# Mutations in an antibody Fv directed at a helix-turn-helix protein

The target is a helix-turn-helix protein from Hyphomicrobiales.

Target sequence: MTPDQFASATLELQERGIIISGHGWRSDLAGKMGWSLQTVKNFEKGGTSRVETDYAIAALLSGVPPYPHQ

Starting Fv, with the heavy chain (HC) and light chain (LC) each numbered sequentially: VH: QVQLVQSGAEVKKPGASVKVSCKGSGYDFAKGSIHWVRQAPGQRLEWIGEISVYTRNTRYNQKFKGRVTLTVDISASTAYMELSSLRSEDTAVYYCARYPVKIYALDIWGQGTLVTVSS VL: DVVMTQSPLSLPVTPGEPASISCRSSQSVTDDFGDIFLNWYLQKPGQSPQLLIYGASNRASGVPDRFSGSGSGTDFTLKISRVEAEDVGVYYCMQNMYYPWTFGQGTKVEIK

Here is the predicted structure of the unmutated complex.
């Protein structure tokens, strides 16, 4: 996804209340995805070409939990 | 036109409960959150709590110690605040307001609901 | 709780003159990413609060350009370049960085 697509997705996550809105949204997203805070910053600047990021964001928007580790 | 319209004034006795409604129109009510703020006579505004409409996640000011419950009915585009175990110091105007994430501020406020608590 | 302190608490003004209101927070309301969680509201007599300024310096939709905000960290200012009769009311600063969100005491602006 592009930087603009990532920005739109993070706004939607905040609007739905899936991540906190305003102060701390980057840290909350990073925690939920298992990403570093720097990864969130990098995606804001340059987006990502990795399709697994697209699937992860879509799952989070739909309320699908991570695959269970058993 | 974006609006929040609240239910009418209420008079209650100490120990009772009150439920105030807040109906949104002119925007997608399922997006964002509804916040509640009160103002006692001659005093500053006081934040009560918030509810994220889509997820129904809530956050409350600890000052109210579980006396406040925020709910939503998305099909009616309406948010509710219920305040229980009312005391005379709960006499105030109660406002709802929306919180759009693009500006991170309470931009549209309801007209306010006067709740009077007296014996 | 973050304490918001306004000065002055009462501000009598003559129409056409400038006005300035100070707001100070007990801790910084500017985060590590440069976002500022400081807003200004006007409550006109008998009305609900209306948003004037968000993010310390951004005018809300429909707010006249005679209103401006500035500041960062803990020290913020609202300015009205030329006060009009319709500007009377109580002005509040508000922080939404830390829960619970908190408001200043208000500054009552009145004509005289």
């Amino acid at each position: 996804m592009t930087p603009d697509q990532f920005a739109s997705a993070t706004l939607e996550l905040q609007e739905r209340g899936i991540i906190i809105s305003g102060h701390g949204w980057r840290s909350d997203l990073a925690g939920k995805m298992g990403w570093s805070l720097q990864t969130v910053k990098n995606f804001e600047k340059g987006g990502t070409s990795r399709v697994e990021t697209d699937y992860a964001i879509a799952a989070l928007l739909s309320g699908v939990p991570p695959y269970p580790h058993q | 036109q974006v609006q929040l319209v609240q239910s009418g004034a209420e008079v209650k006795k100490p120990g009772a409960s009150v439920k105030v409604s807040c109906k949104g129109s002119g925007y997608d009510f399922a997006k964002g959150s509804i916040h509640w703020v009160r103002q006692a006579p001659g005093q500053r505004l006081e934040w009560i709590g918030e509810i994220s409409v889509y997820t129904r996640n809530t956050r409350y000011n600890q000052k109210f110690k579980g006396r406040v419950t925020l709910t939503v009915d998305i099909s009616a585009s309406t948010a509710y605040m219920e305040l229980s175990s009312l005391r005379s110091e709960d006499t105030a105007v109660y406002y709802c307001a929306r919180y759009p994430v693009k500006i991170y501020a309470l931009d549209i406020w309801g007209q306010g609901t006067l709740v009077t608590v007296s014996s | 709780d973050v304490v918001m302190t306004q000065s002055p608490l009462s501000l009598p003004v003559t129409p056409g003159e400038p006005a300035s209101i100070s707001c100070r927070s007990s801790q910084s309301v500017t985060d590590d990413f440069g976002d500022i969680f400081l807003n200004w509201y006007l409550q006109k007599p008998g009305q609900s609060p209306q948003l004037l300024i968000y993010g310390a310096s951004n005018r809300a939709s429909g707010v006249p350009d005679r209103f401006s905000g500035s500041g960062s960290g803990t020290d913020f200012t609202l300015k009205i370049s030329r006060v009009e009769a319709e500007d009377v009311g109580v002005y509040y600063c508000m922080q939404n960085m830390y829960y619970p969100w908190t408001f200043g005491q208000g500054t009552k602006v009145e004509i005289k």

Every structure and every effect on binding described here is computed rather than measured.

Round 1. HC T55N is predicted to give a tighter binder than the starting design. In CDR-H2, Thr55 simply rests against target Gly17. Asn55 keeps that contact and adds hydrogen bonds to the backbone of target Arg16 and Gly17, where a helix gives way to a loop. The amide reaches farther than the threonine hydroxyl, which probably lets it find these main-chain partners. This variant becomes the working design.

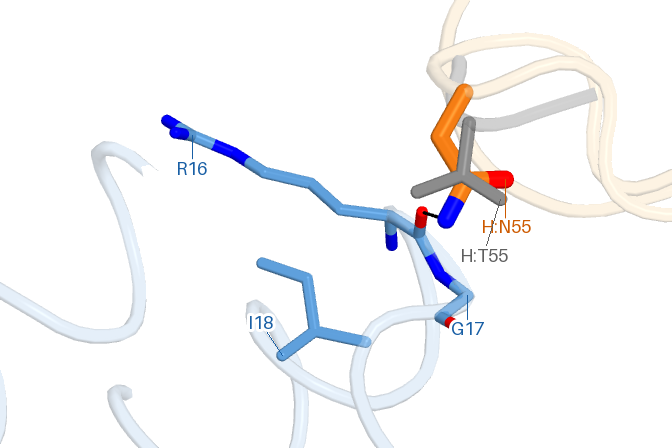
HC T55N is shown beside target Arg16, Gly17 and Ile18, with the old side chain gray, the new one orange and the target residues blue. Each close-up shows one of several predicted models, with close polar atoms joined by dashes; the text counts only contacts that most of the models share.

Round 2. The HC I34L change seems to do nothing for predicted binding. Neither isoleucine nor leucine at this CDR-H1 position makes lasting contact with the target, so exchanging the two hydrophobic isomers presumably leaves the binding surface much as it was. Ile34 stays.

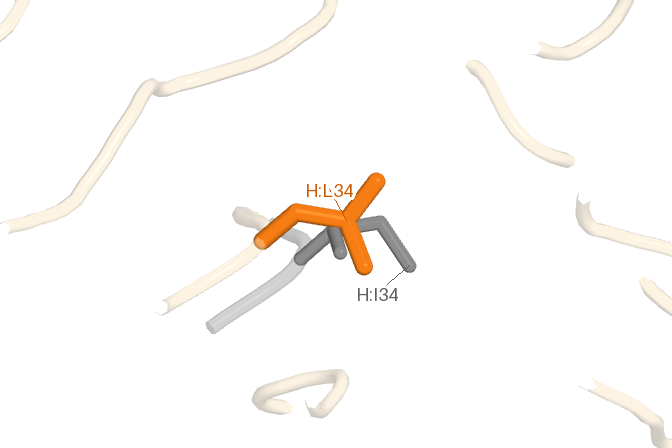
HC I34L is shown with no target residue close enough to draw.

Round 3. The binder bearing HC R59W falls far below the working design in the prediction. Arg59, in CDR-H2, only grazes target Ile20, and the tryptophan variant cannot be placed on the target with confidence. So slight a contact does not explain so large a loss. A rigid indole may fit poorly where a flexible, charged chain sat, but this is conjecture. The mutation is dropped.

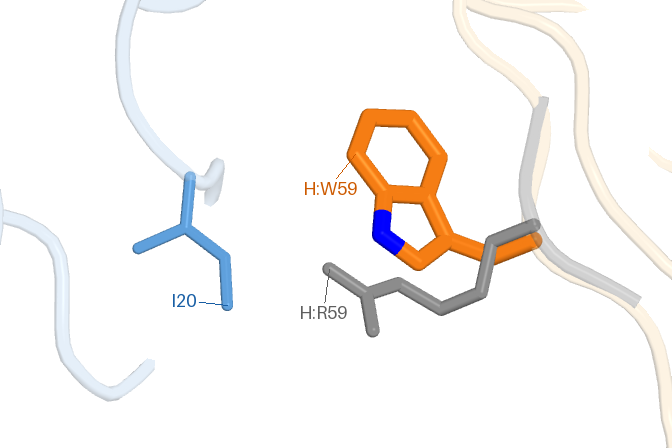
HC R59W is shown near target Ile20, with the variant laid onto the earlier design's pose.

Round 4. LC F33S yields a binder expected to be on par with the working design. In CDR-L1, Phe33 lies against target Arg26, Leu37 and Lys41, whereas the small serine reaches only Arg26. The ring's broader contact with these helical residues apparently adds little net benefit. The working design keeps Phe33.

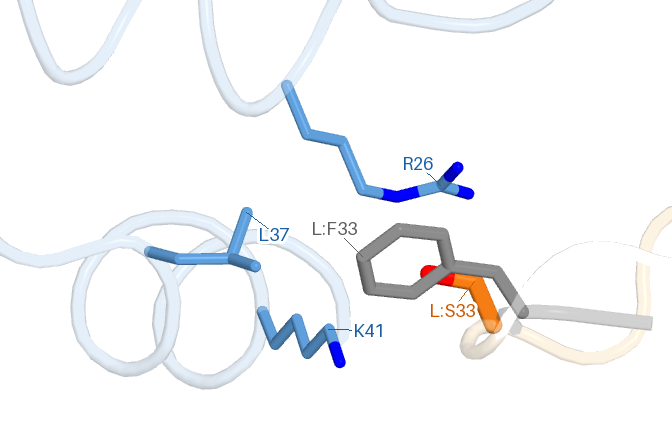
LC F33S is shown with target Arg26, Leu37 and Lys41.

Round 5. The HC Y99H change seems to hurt predicted binding badly. Tyr99, in CDR-H3, sits against target Ser21, but the histidine variant yields no reliable model of the complex, so its contacts are unknown. One possibility is that the larger tyrosine ring supports the shape of CDR-H3 in a way that the smaller, more polar imidazole cannot. Tyr99 is retained.

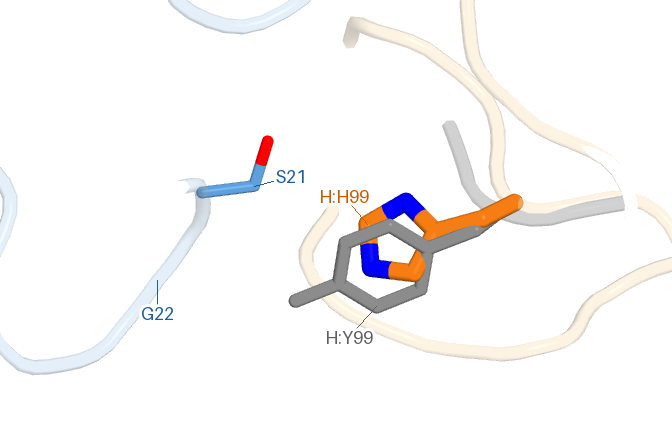
HC Y99H is shown near target Ser21 and Gly22, with the variant laid onto the earlier design's pose.

Round 6. The binder bearing LC D31Q is computed to underperform the working design by a wide margin. Asp31, in CDR-L1, both touches target His23 and forms a hydrogen bond with it. Gln31 still touches the histidine but loses the bond. A short carboxylate is a good partner for an imidazole, and the loss of that pairing is the likely cause, although length and charge change together here. Asp31 remains.

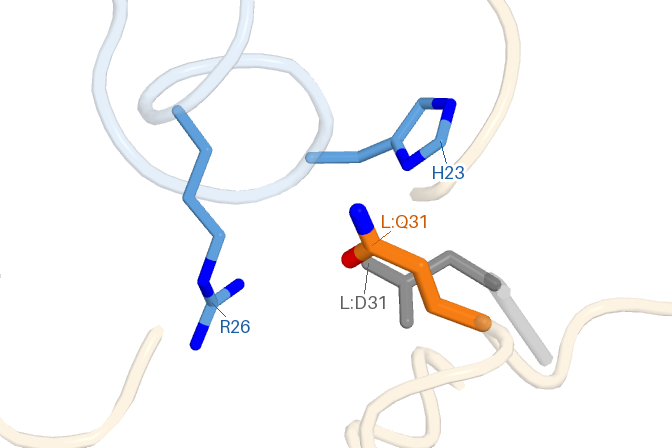
LC D31Q is shown with target His23 and Arg26.

Round 7. LC Y99I leaves predicted binding about level with that of the working design. This CDR-L3 tyrosine brushes target Ile20 and Ser21, and isoleucine in its place has no persistent target contact. Such glancing contacts appear to be worth little. The mutation is not carried forward.

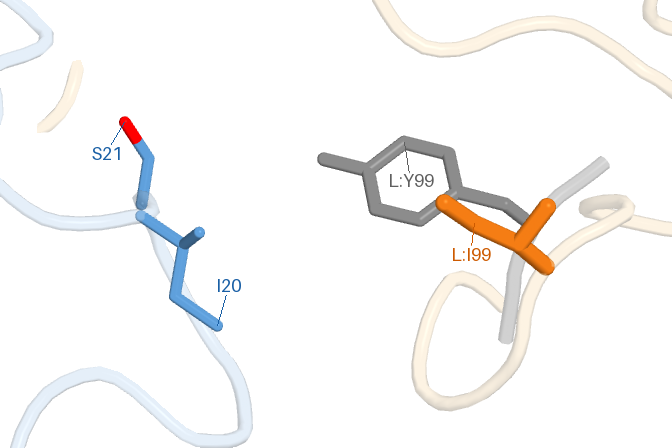
LC Y99I is shown with target Ile20 and Ser21.

Round 8. The LC F33D change seems to make no difference to computed binding. Asp33 stays against target Arg26, gives up the ring's packing with Leu37 and Lys41, and forms salt bridges to Arg26 and Lys41. The charges are complementary, but exposed ion pairs often do little more than repay the cost of shedding water. Since phenylalanine, serine and aspartate all fare alike, the position looks permissive. Phe33 stays.

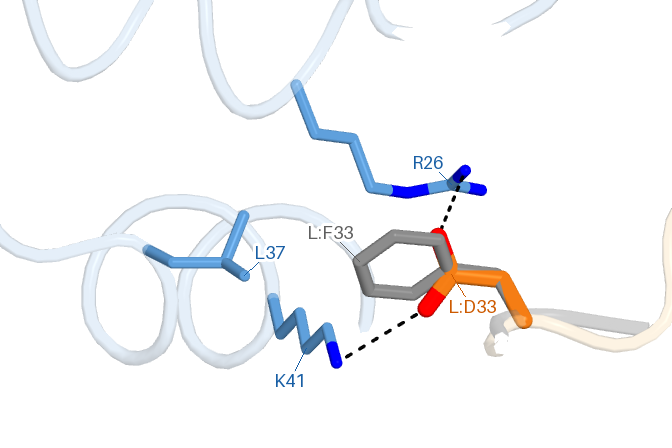
LC F33D is shown with target Arg26, Leu37 and Lys41.

Round 9. The binder bearing HC K31H is predicted to perform like the working design. At this stage Lys31, in CDR-H1, lies against target Glu15, whereas His31 forms a hydrogen bond to target Glu12. Elsewhere, HC Gly32 and HC Val101 gain backbone hydrogen bonds to Glu15, and HC Tyr99 loses its contact with target Ser21. The gains and losses may offset one another. Lys31 is kept.

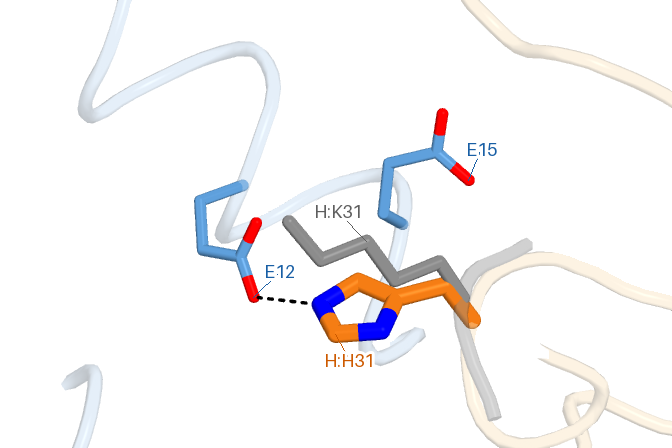
HC K31H is shown with target Glu12 and Glu15.

Round 10. HC S52N gives a binder expected to be tighter than the working design. Ser52, in CDR-H2, makes only marginal contact with target Gly17, while Asn52 forms a hydrogen bond to the backbone of target Glu15. Carbonyls near the end of a helix often lack partners within it, and the longer amide plausibly reaches one that serine cannot. Asn52 joins Asn55 in the working design.

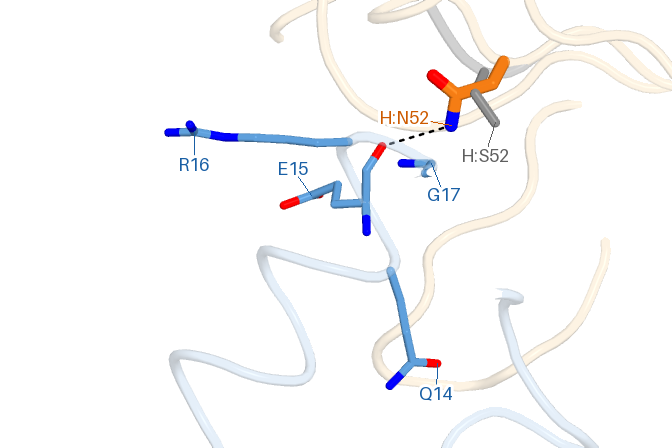
HC S52N is shown with target Gln14, Glu15, Arg16 and Gly17.

Round 11. The LC G34D change appears neutral in the prediction. Gly34 lies in CDR-L1 between two residues that meet target Arg26, yet neither it nor the aspartate engages the target steadily. Adding an acid to a loop that faces a basic patch is apparently not enough in itself. Gly34 is retained.

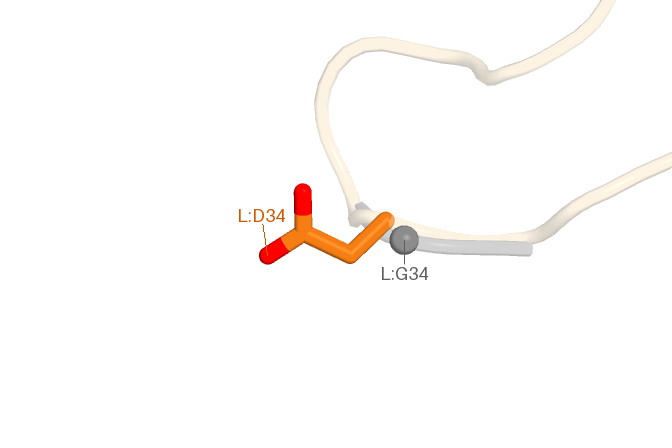
LC G34D is shown with no target residue near enough to include.

Round 12. The binder bearing HC A30D outperforms the working design in the computation. Neither alanine nor aspartate at this CDR-H1 position holds a contact with the target, but the neighboring HC Lys31 now settles against target Glu12. The aspartate may help orient that lysine or its loop, though the contacts do not establish a mechanism. Asp30 is carried forward.

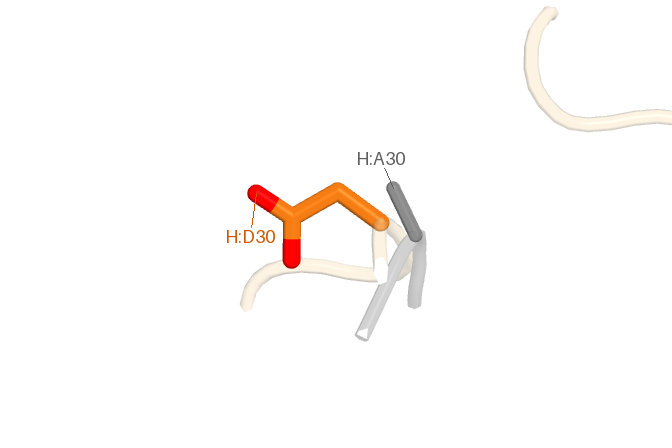
HC A30D is shown with no target residue close enough to draw.

Round 13. HC V53L is predicted to bind about as tightly as the working design. Although its CDR-H2 neighbors Asn52 and Tyr54 both meet the target, Val53 has no sustained contact, and leucine gains none. The extra carbon presumably finds no target surface to cover. Val53 stays.

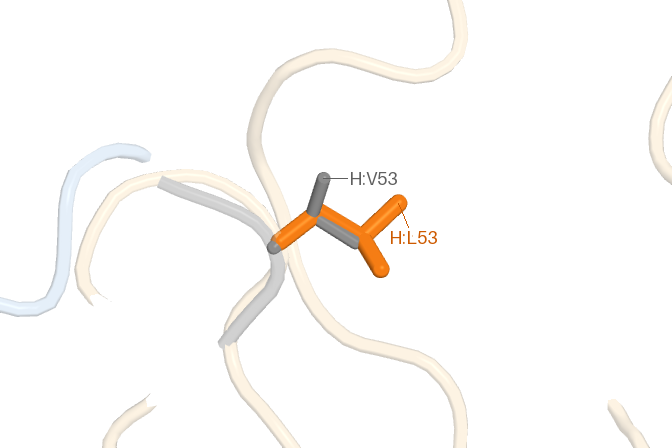
HC V53L is shown with no target residue near enough to include.

Round 14. The HC N55T change seems to hurt predicted binding. Restoring threonine preserves the contact with target Gly17 but removes the hydrogen bonds to the backbone of target Arg16 and Gly17. This mirrors round 1 and suggests that those bonds still matter with HC Asn52 and Asp30 in place. The working design keeps Asn55.

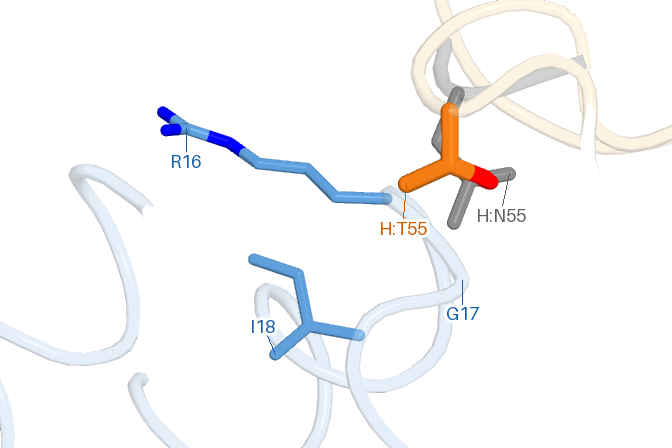
HC N55T is shown with target Arg16, Gly17 and Ile18.

Round 15. The binder bearing LC Y98R is computed to match the working design. Tyr98, in CDR-L3, just skims target His23, and arginine makes no stable target contact. Unlike the hydrogen bond from LC Asp31, this light touch on the same histidine appears dispensable. The mutation is set aside.

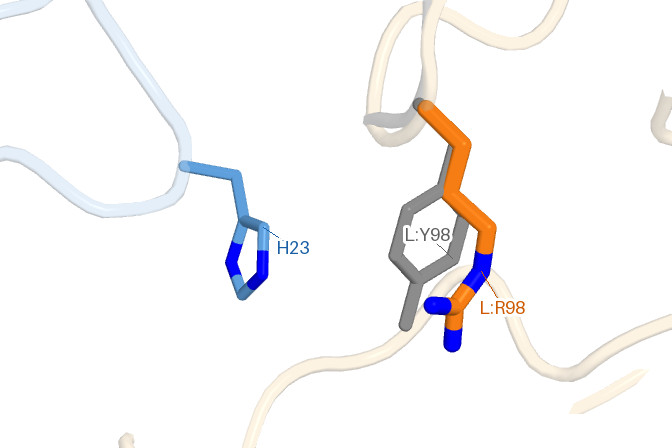
LC Y98R is shown with target His23.

Round 16. LC D35E leaves expected binding on par with the working design. Asp35, in CDR-L1, forms a salt bridge with target Arg26, which the longer glutamate does not maintain despite carrying the same charge. Together with round 8, this suggests that ion pairs on this basic patch count for little, whether gained or lost. Asp35 remains.

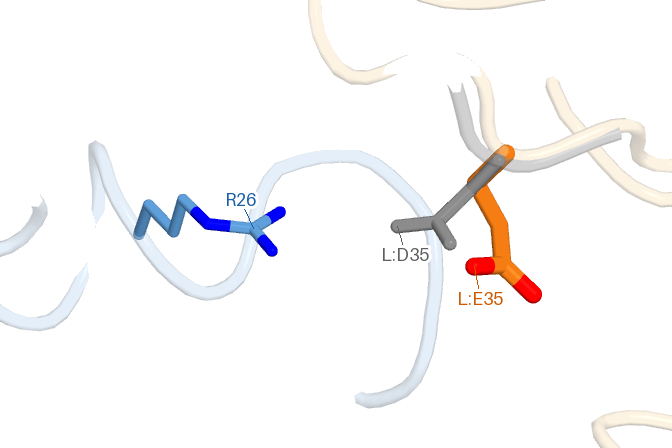
LC D35E is shown with target Arg26.

Round 17. The HC Y54F change seems to have no effect on modelled binding. At this CDR-H2 position, both rings lie against target Arg16. An aromatic ring suits the long chain and flat guanidinium group of arginine, and the tyrosine hydroxyl appears unnecessary for the contact. Tyr54 is kept.

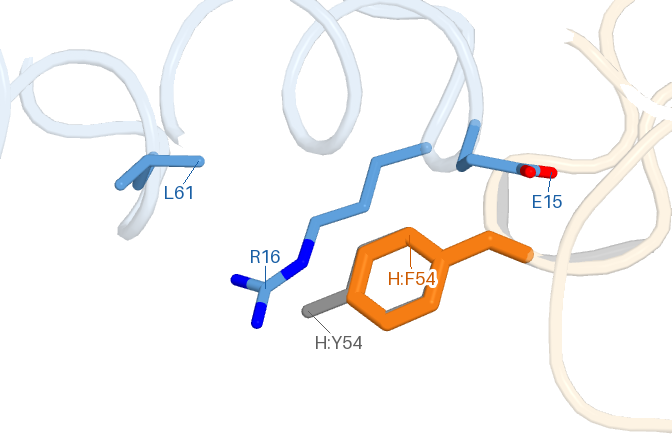
HC Y54F is shown with target Glu15, Arg16 and Leu61.

The best design overall carries HC A30D+S52N+T55N and an unchanged LC. It is predicted to bind far better than the starting design, and its interface is modelled with confidence.

Final sequence: VH: QVQLVQSGAEVKKPGASVKVSCKGSGYDFDKGSIHWVRQAPGQRLEWIGEINVYNRNTRYNQKFKGRVTLTVDISASTAYMELSSLRSEDTAVYYCARYPVKIYALDIWGQGTLVTVSS VL: DVVMTQSPLSLPVTPGEPASISCRSSQSVTDDFGDIFLNWYLQKPGQSPQLLIYGASNRASGVPDRFSGSGSGTDFTLKISRVEAEDVGVYYCMQNMYYPWTFGQGTKVEIK

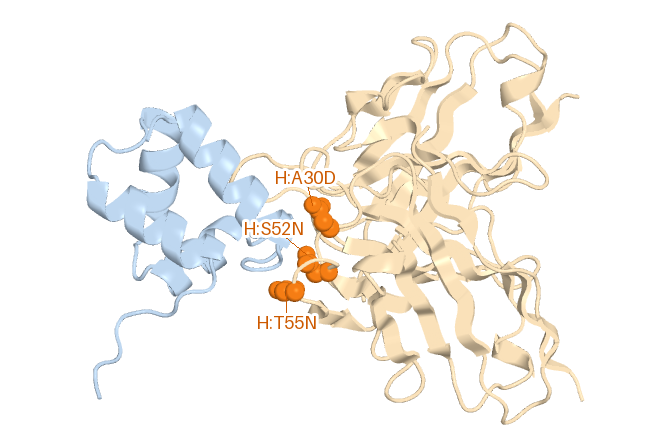
The whole final complex is shown with the target pale blue, the binder pale orange and the side chains that differ from the start as orange spheres.

The predictions favor a binder that offers hydrogen bonds to the target backbone from Glu15 to Gly17, where the helix ends. Asparagine does this at HC 52 and HC 55, where the shorter serine and threonine do not, and HC Gly32 adds a main-chain bond to Glu15. Aspartate is favored over alanine at HC 30, probably indirectly. The other key pairing appears to be LC Asp31 with target His23, for which glutamine is a poor substitute.

Around these bonds, HC Val101 covers target Leu11, Gln14 and Glu15, while HC Tyr104 hydrogen-bonds to Gln14 and lies against Gly22. LC Phe37 and Met97 press against target His23. These four binder positions are untested, so their apparent need for aliphatic or aromatic side chains rests on the model alone. HC 54 accepts tyrosine or phenylalanine against target Arg16, and HC 31 accepts lysine or histidine near target Glu12.

The predictions argue most strongly against LC D31Q, HC R59W and HC Y99H. HC Arg59 and Tyr99 are best preserved even though neither is among the final design's steady contacts. Little is expected from extra salt bridges to target Arg26 and Lys41, or from aliphatic swaps that do not reach the target. What the predictions favor is a polar side chain of suitable length, facing either the target's exposed backbone or His23.